# Designing a nanobody against an HTH asnC-type domain protein

The target is an HTH asnC-type domain-containing protein from Xanthomonadaceae.

Target sequence: MKALDEIDRKLIALLQDDARMPVSTLAKRVELSRSAVQERLARLEAGGVISQYTVRLGKTDSSVQAWLMINHAEGFTCDDVIDLLRSLPAIRLCHSLAGDVDLLALVESPSPAGLADVRERILLHRSVASVTTAVVLRTLFDRS

Starting nanobody, numbered sequentially along the chain: EVQLVESGGGLVQAGGSLRLSCVASGISISNDKLAWYRQPPGNERDWVATILGSGTEYADSVKGRFTVSRDNAKNTLYLQMNSLEPEDTATYYCWDQTRKIWGQGTLVTVSS

Here is the predicted structure of the unmutated complex.
Amino acid sequence: MKALDEIDRKLIALLQDDARMPVSTLAKRVELSRSAVQERLARLEAGGVISQYTVRLGKTDSSVQAWLMINHAEGFTCDDVIDLLRSLPAIRLCHSLAGDVDLLALVESPSPAGLADVRERILLHRSVASVTTAVVLRTLFDRS
Amino acid sequence: EVQLVESGGGLVQAGGSLRLSCVASGISISNDKLAWYRQPPGNERDWVATILGSGTEYADSVKGRFTVSRDNAKNTLYLQMNSLEPEDTATYYCWDQTRKIWGQGTLVTVSS
């Protein structure tokens, strides 16, 4: 991966804040021509520095987001439960952790009932000892 | 005082059926994660089936032949074993995973 210069880093920062910022505005902000900016963006995209553009959806009043802290039963590892976790589309992210909690999973569901169903399916699995739920009340900020 | 007691084991011919029971006393098992394990002679204890609420899960070796169920009014866990094979010979144990309590075991012998 090619080294980023200061202009590349500034373009990336601007797009992380507003991915729809027009190229003309980007060009003014970094004091380059529109074509120079387009060339830089093409290189960042082709090189994988900018891997994708996506959207973050808003949440409904009934939707719920929660972190599940999952501990393995004695003698098991994440390998024993990963196929189940992958099969549950409500799980958006799952980390294996060092420390007292074995797995941390982010669940997004349109309803509290959907969250409960995911929790119960995970807890049913023979390799799972416990599931602790931390419901997200608000997201204060998100820089992902 | 708190205990799980298995019964229903015995000698059965290959292809036959048995139903095992596990009666809990001193506790209510209605909300617990419950399982059946089995220990073949000279081997380690192997997982057979798990039940939590209406959900069930089975080891591949017993899927389609064994059914785990629960009667909350009788505080009893069941294992219905059909199409038994000699490889099913083992001491069968009930396990309350929520409370970490084992039963004493009941022997099942499947003869050819």

All structures and outcomes here are computed predictions, plausible but unconfirmed by measurement.

1. As long as Leu52Phe, Thr56Ile and Gln97Leu are included, the binder is predicted to underperform the starting design. In that design, Leu52 in CDR2 rests against target Leu123 and Leu124, Thr56 grazes Leu124, and Gln97 in CDR3 hydrogen-bonds to the backbone of target Val128. A leucine side chain cannot make that bond, but the variant has no reliable pose to show which change matters.

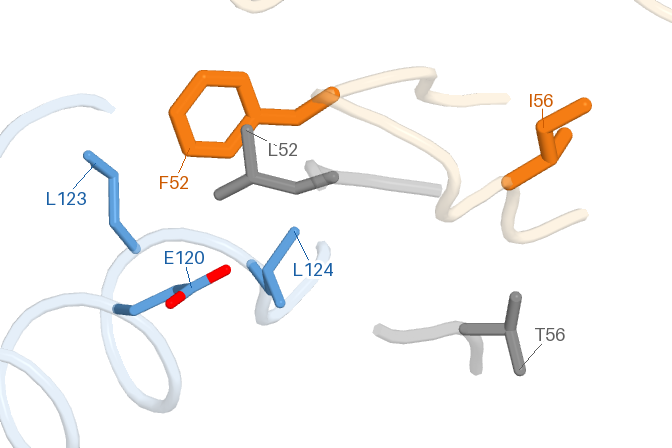
Leu52Phe and Thr56Ile, with old side chains gray and new ones orange, beside target Glu120, Leu123 and Leu124 in blue. Throughout, dashed lines are the polar contacts of just the one model drawn; the text goes by what most predictions agree on, which may be fewer bonds.

2. The binder is changed by Leu52Phe alone. The predicted result is impaired binding, with no dependable pose. Both side chains are hydrophobic, so shape may be the difficulty: a rigid ring may fit target Leu123 and Leu124 less well than leucine does.

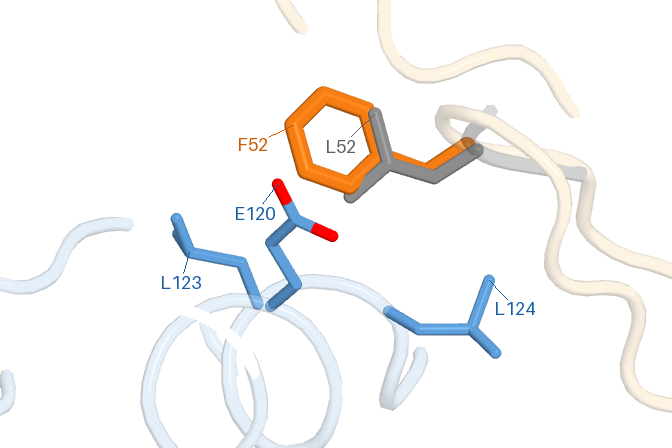
Leu52Phe beside target Glu120, Leu123 and Leu124.

3. For this binder, Ile51Glu is predicted to hinder binding. Ile51 in CDR2 only brushes target Leu124, so its contacts explain little, and the variant's placement is uncertain. A charge here might disturb the nanobody's own packing.

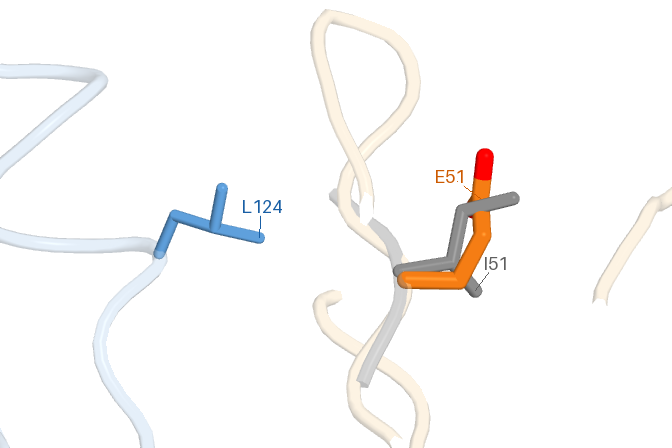
Ile51Glu, overlaid on the earlier pose, near target Leu124.

4. With Thr50Met, Gly55Met and Glu57Asn included, the binder is expected to fall behind the starting design. All three original CDR2 residues skim target Leu124; Thr50 also grazes target Arg126, and Glu57 both His125 and Arg126. No trustworthy pose emerges, perhaps because of added bulk or the loss of a negative charge near the arginine.

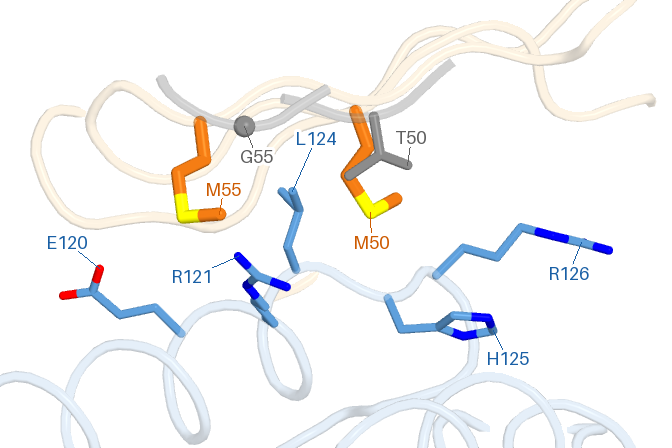
Gly55Met and Thr50Met near target Leu124, His125 and Arg126.

5. The binder is changed by Thr50Lys and Leu52Trp. Modelled binding suffers, and the complex is poorly defined. Lysine may bring like charges together near target Arg126, while tryptophan may be too large for leucine's place against target Leu123 and Leu124.

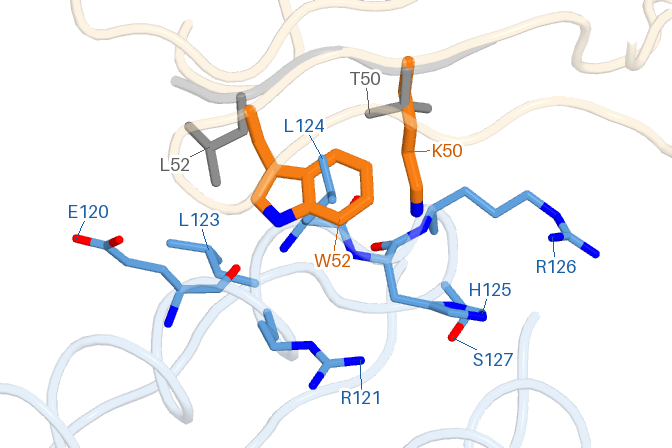
Thr50Lys and Leu52Trp, overlaid on the earlier pose, near target Leu123, Leu124 and Arg126.

6. Together, Lys33Ile, Thr50Trp and Gly55Arg hinder predicted binding. Lys33 in CDR1 lies against target Leu124 and hydrogen-bonds to the backbone of Leu123, Leu124, His125 and Val128. Its ammonium group suits backbone carbonyls, and isoleucine offers no equivalent. That loss could explain the lack of a settled pose, although the two bulkier CDR2 residues may contribute.

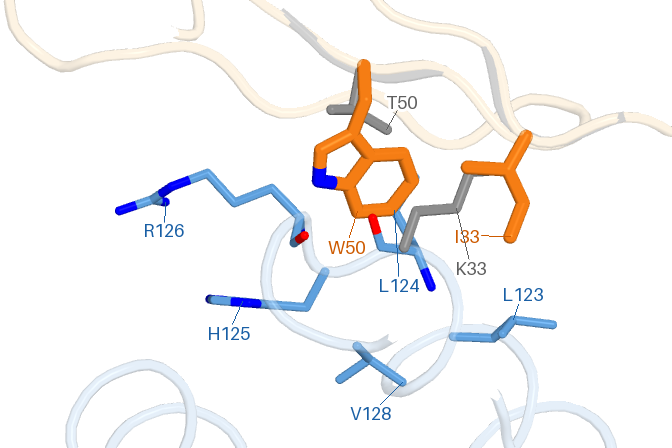
Lys33Ile and Thr50Trp, overlaid on the earlier pose, near target Leu123 to Arg126 and Val128.

7. As long as Glu57Asp is included, the binder is predicted to outbind the starting design. Glutamate only skims target Leu124, His125 and Arg126, whereas aspartate settles against Leu124. The same charge on a shorter, less flexible side chain apparently fits better. This becomes the best design so far.

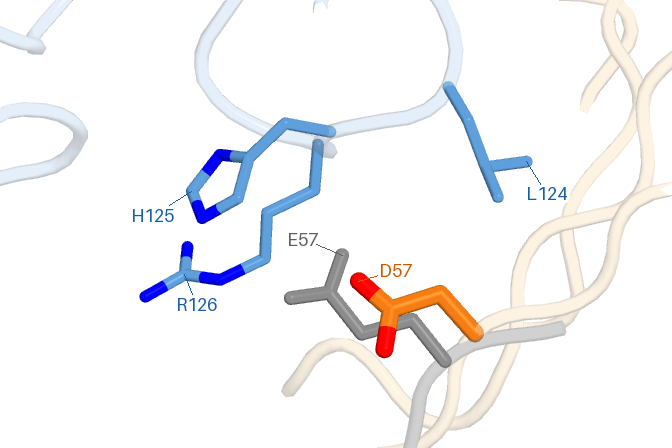
Glu57Asp beside target Leu124, His125 and Arg126.

8. The Asp57 binder is changed by Leu52Tyr, Gly55Ser and Thr56Ser. A large predicted impairment follows, with no reliable pose. Gly55 and Thr56 have only glancing contact with target Leu124, while Leu52 lies against both Leu123 and Leu124. Another poorly fitting ring at position 52 would agree with variant 2, but the serines may matter too.

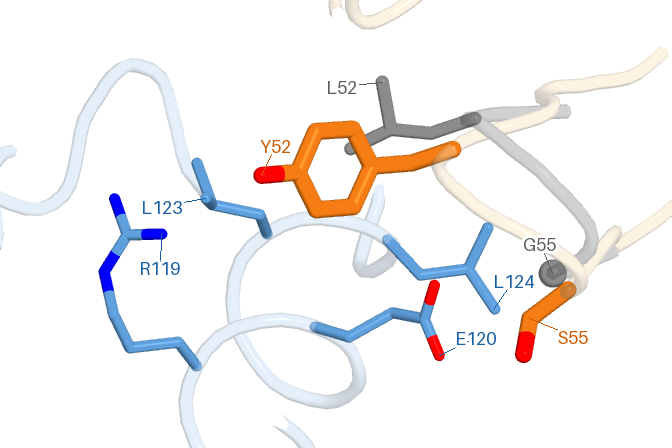
Leu52Tyr and Gly55Ser near target Arg119, Glu120, Leu123 and Leu124.

9. For this binder, Tyr58Asn, Trp95Arg and Gln97Tyr are predicted to help binding greatly. Neither Tyr58 nor Trp95 has a steady target contact. Now the backbone of Asn58 in CDR2 hydrogen-bonds to target Arg126, and Arg95 in CDR3 forms a salt bridge with target Glu74. Tyr97 trades glutamine's bond to target Val128 for packing against Ala73 and Ala129, whose small side chains plausibly leave room for a ring. The pose also shifts: framework Tyr37 meets target Glu74 and hydrogen-bonds to its backbone, and framework Trp47 reaches target Phe76. Binder Lys33 and Asp57 stop packing against target Leu124, and in this pose Asp57 pairs with Arg126. No single substitution can take the credit, and all three are carried forward.

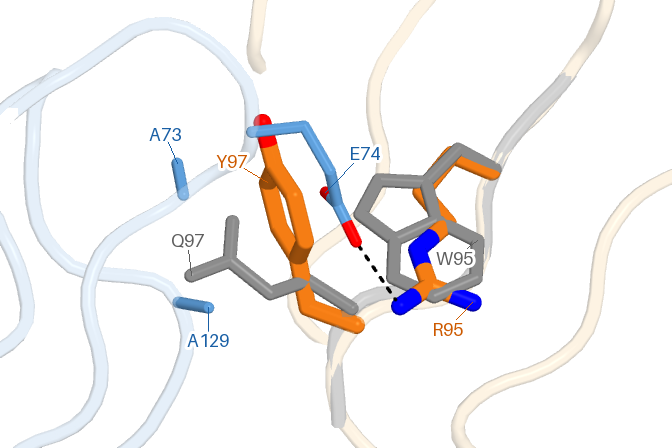
Gln97Tyr and Trp95Arg near target Ala73, Glu74 and Ala129, with the old binder overlaid on the new pose.

10. With Lys33Val and Asn58Gly included, the binder is expected to fall far below the best design so far, and its placement becomes uncertain. Valine cannot replace lysine's bonds to the backbone of target Leu123, His125 and Val128. Glycine could in principle keep position 58's backbone bond to target Arg126, so losing lysine is the likelier cause, though it is not isolated.

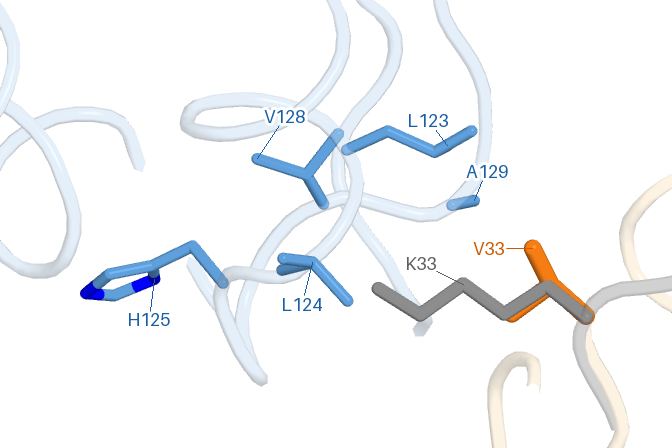
Lys33Val, overlaid on the earlier pose, near target Leu123, His125 and Val128.

11. The binder is changed by Leu52Val, Asp57Pro and Tyr97Gln. Predicted binding drops sharply, leaving no dependable pose. Valine has less reach toward target Leu123 and Leu124, proline cannot form the salt bridge with target Arg126, and glutamine lacks the ring that covers target Ala73 and Ala129. Any of these could contribute.

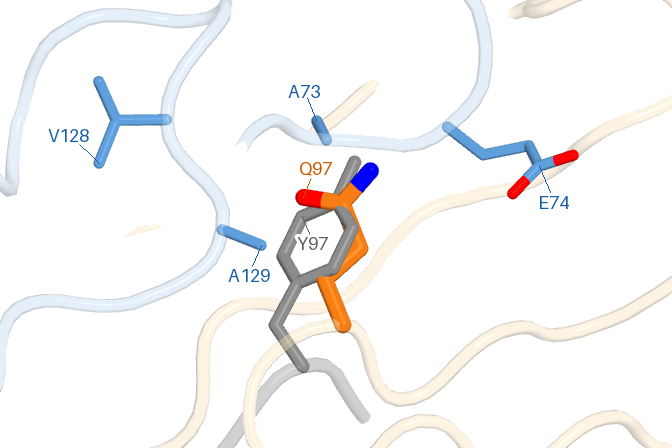
Tyr97Gln near target Ala73, Glu74, Val128 and Ala129.

12. For this binder, Asp57Gln with Tyr97Phe hinders computed binding. Phe97 still covers target Ala73 and Ala129, suggesting that this packing needs no hydroxyl. Gln57 stays against target Arg126 but exchanges the salt bridge for a hydrogen bond to its backbone, and binder Asn58 loses its own bond to that arginine. The cost probably lies around Arg126.

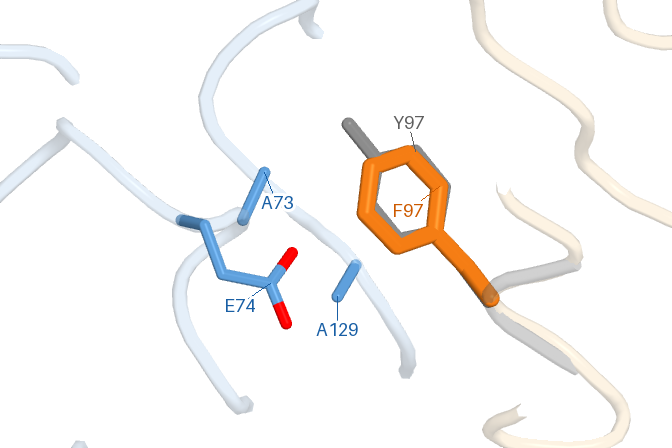
Tyr97Phe beside target Ala73, Glu74 and Ala129.

13. As long as Leu52Met and Gly55Trp are included, the binder is predicted to outbind the best design so far. Flexible Met52 preserves leucine's packing against target Leu123 and Leu124. Where Gly55 has no steady contact, tryptophan lays a broad ring against target Leu124 and His125. That added surface may explain the gain, though neither change is tested alone. Both are carried forward.

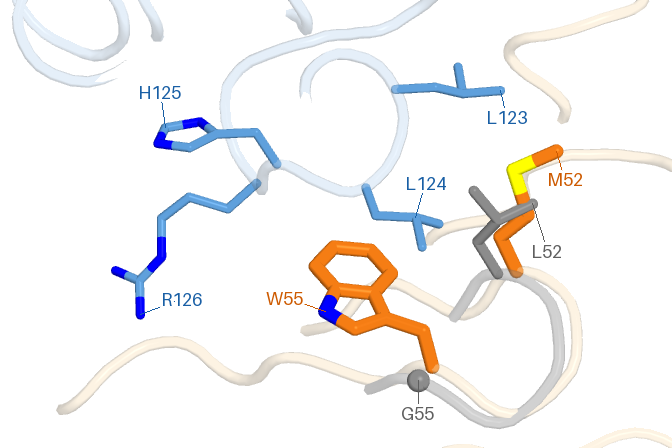
Leu52Met and Gly55Trp beside target Leu123, Leu124, His125 and Arg126.

14. The binder is changed by Arg95Trp, a return to the starting residue. What follows is a large predicted loss of binding, with no settled pose. This single substitution shows that Arg95 matters, most likely through its salt bridge with target Glu74, which neutral tryptophan cannot make.

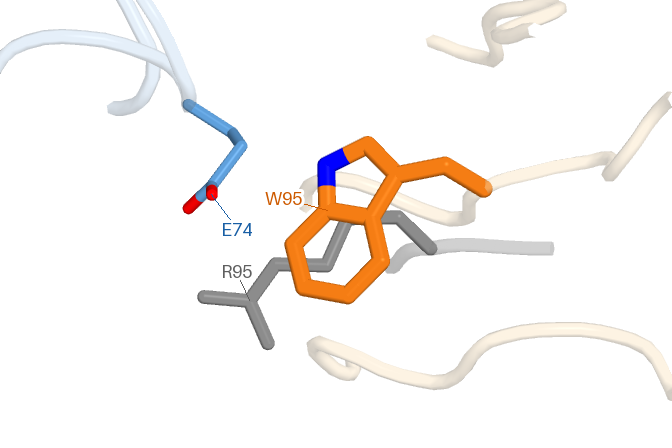
Arg95Trp beside target Glu74.

15. Together, Trp55Gly, Arg95Trp and Tyr97Gln severely hinder modelled binding. The salt bridge to target Glu74 disappears, and ring packing at positions 55 and 97 dwindles to glancing contacts. The pose shifts, parting binder Tyr37 from target Glu74 and binder Trp47 from target Phe76. Binder Lys33 and Asp57 return to target Leu124, which apparently does not compensate.

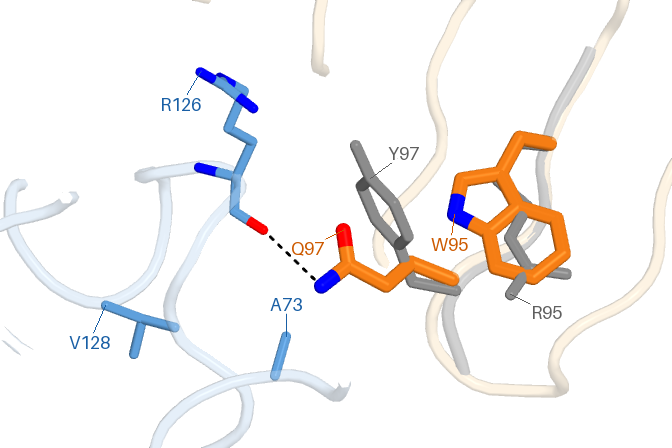
Tyr97Gln and Arg95Trp near target Ala73, Arg126 and Val128, with the old binder overlaid on the new pose.

16. With Trp55Gly and Asp57Glu included, the binder is expected to underperform the best design so far. Glycine gives up the packing against target Leu124 and His125. Glu57 keeps the salt bridge with target Arg126, yet binder Asn58 loses its bond there, as in variant 12. A longer side chain at 57 may unsettle its neighbor.

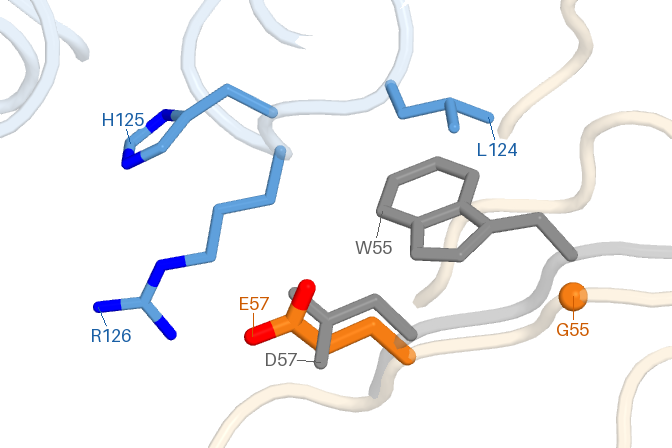
Asp57Glu and Trp55Gly beside target Leu124, His125 and Arg126.

17. The binder is changed by Asp57Ser and Tyr97Asp. The prediction is much weaker binding and an ill-defined complex. Serine removes the charge that pairs with target Arg126. Aspartate replaces the ring over target Ala73 and Ala129 with a charge that nearby Glu74 may repel.

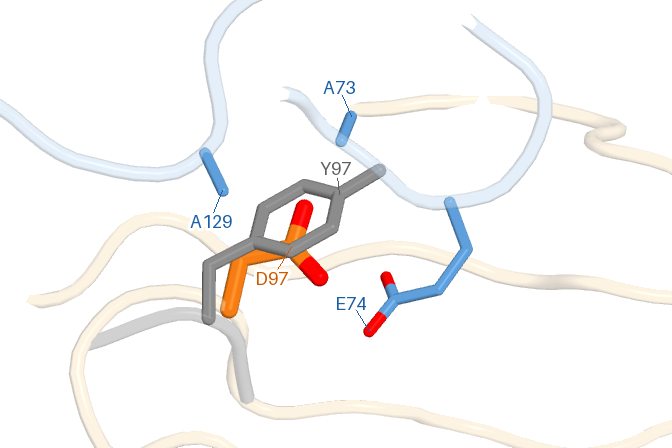
Tyr97Asp, overlaid on the earlier pose, near target Ala73, Glu74 and Ala129.

18. For this binder, Lys33Asp with Trp55Gln is predicted to hinder binding greatly, and no reliable pose remains. Aspartate cannot donate lysine's hydrogen bonds to the backbone of target Leu123, His125 and Val128, and glutamine offers target Leu124 and His125 less surface than tryptophan. Both losses may count.

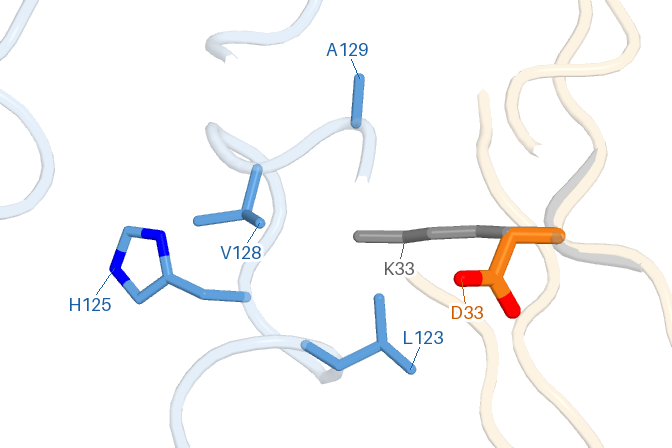
Lys33Asp, overlaid on the earlier pose, near target Leu123, His125, Val128 and Ala129.

The best design overall is variant 13, which carries Leu52Met, Gly55Trp, Glu57Asp, Tyr58Asn, Trp95Arg and Gln97Tyr. Its interface is modelled with confidence, and it is predicted to bind far better than the starting nanobody.

Final sequence: EVQLVESGGGLVQAGGSLRLSCVASGISISNDKLAWYRQPPGNERDWVATIMGSWTDNADSVKGRFTVSRDNAKNTLYLQMNSLEPEDTATYYCRDYTRKIWGQGTLVTVSS

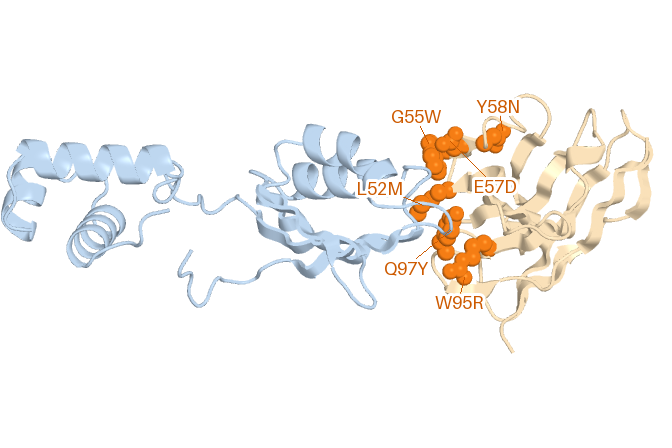
The final complex, with the target pale blue, the binder pale orange and the side chains that differ from the start as orange spheres.

Against this target, the predictions favor a binder with three charged anchors: Lys33 donating hydrogen bonds to the backbone of target Leu123, His125 and Val128, Arg95 pairing with target Glu74, and a short acid, Asp57, pairing with target Arg126. The backbone of binder Asn58 holds the same arginine.

Around these anchors, they favor leucine or methionine at 52 against target Leu123 and Leu124, tryptophan at 55 over Leu124 and His125, and an aromatic ring at 97 over Ala73 and Ala129. The binder's framework completes the surface, with Tyr37 and Trp102 on target Glu74 and Trp47 on target Phe76 and Arg126.

Single substitutions argue against phenylalanine at 52, glutamate at 51 and trading Arg95 for tryptophan. Combined substitutions suggest, less directly, avoiding other rings at 52, larger residues at 50, and the loss of Lys33, Asp57 or the rings at 55 and 97.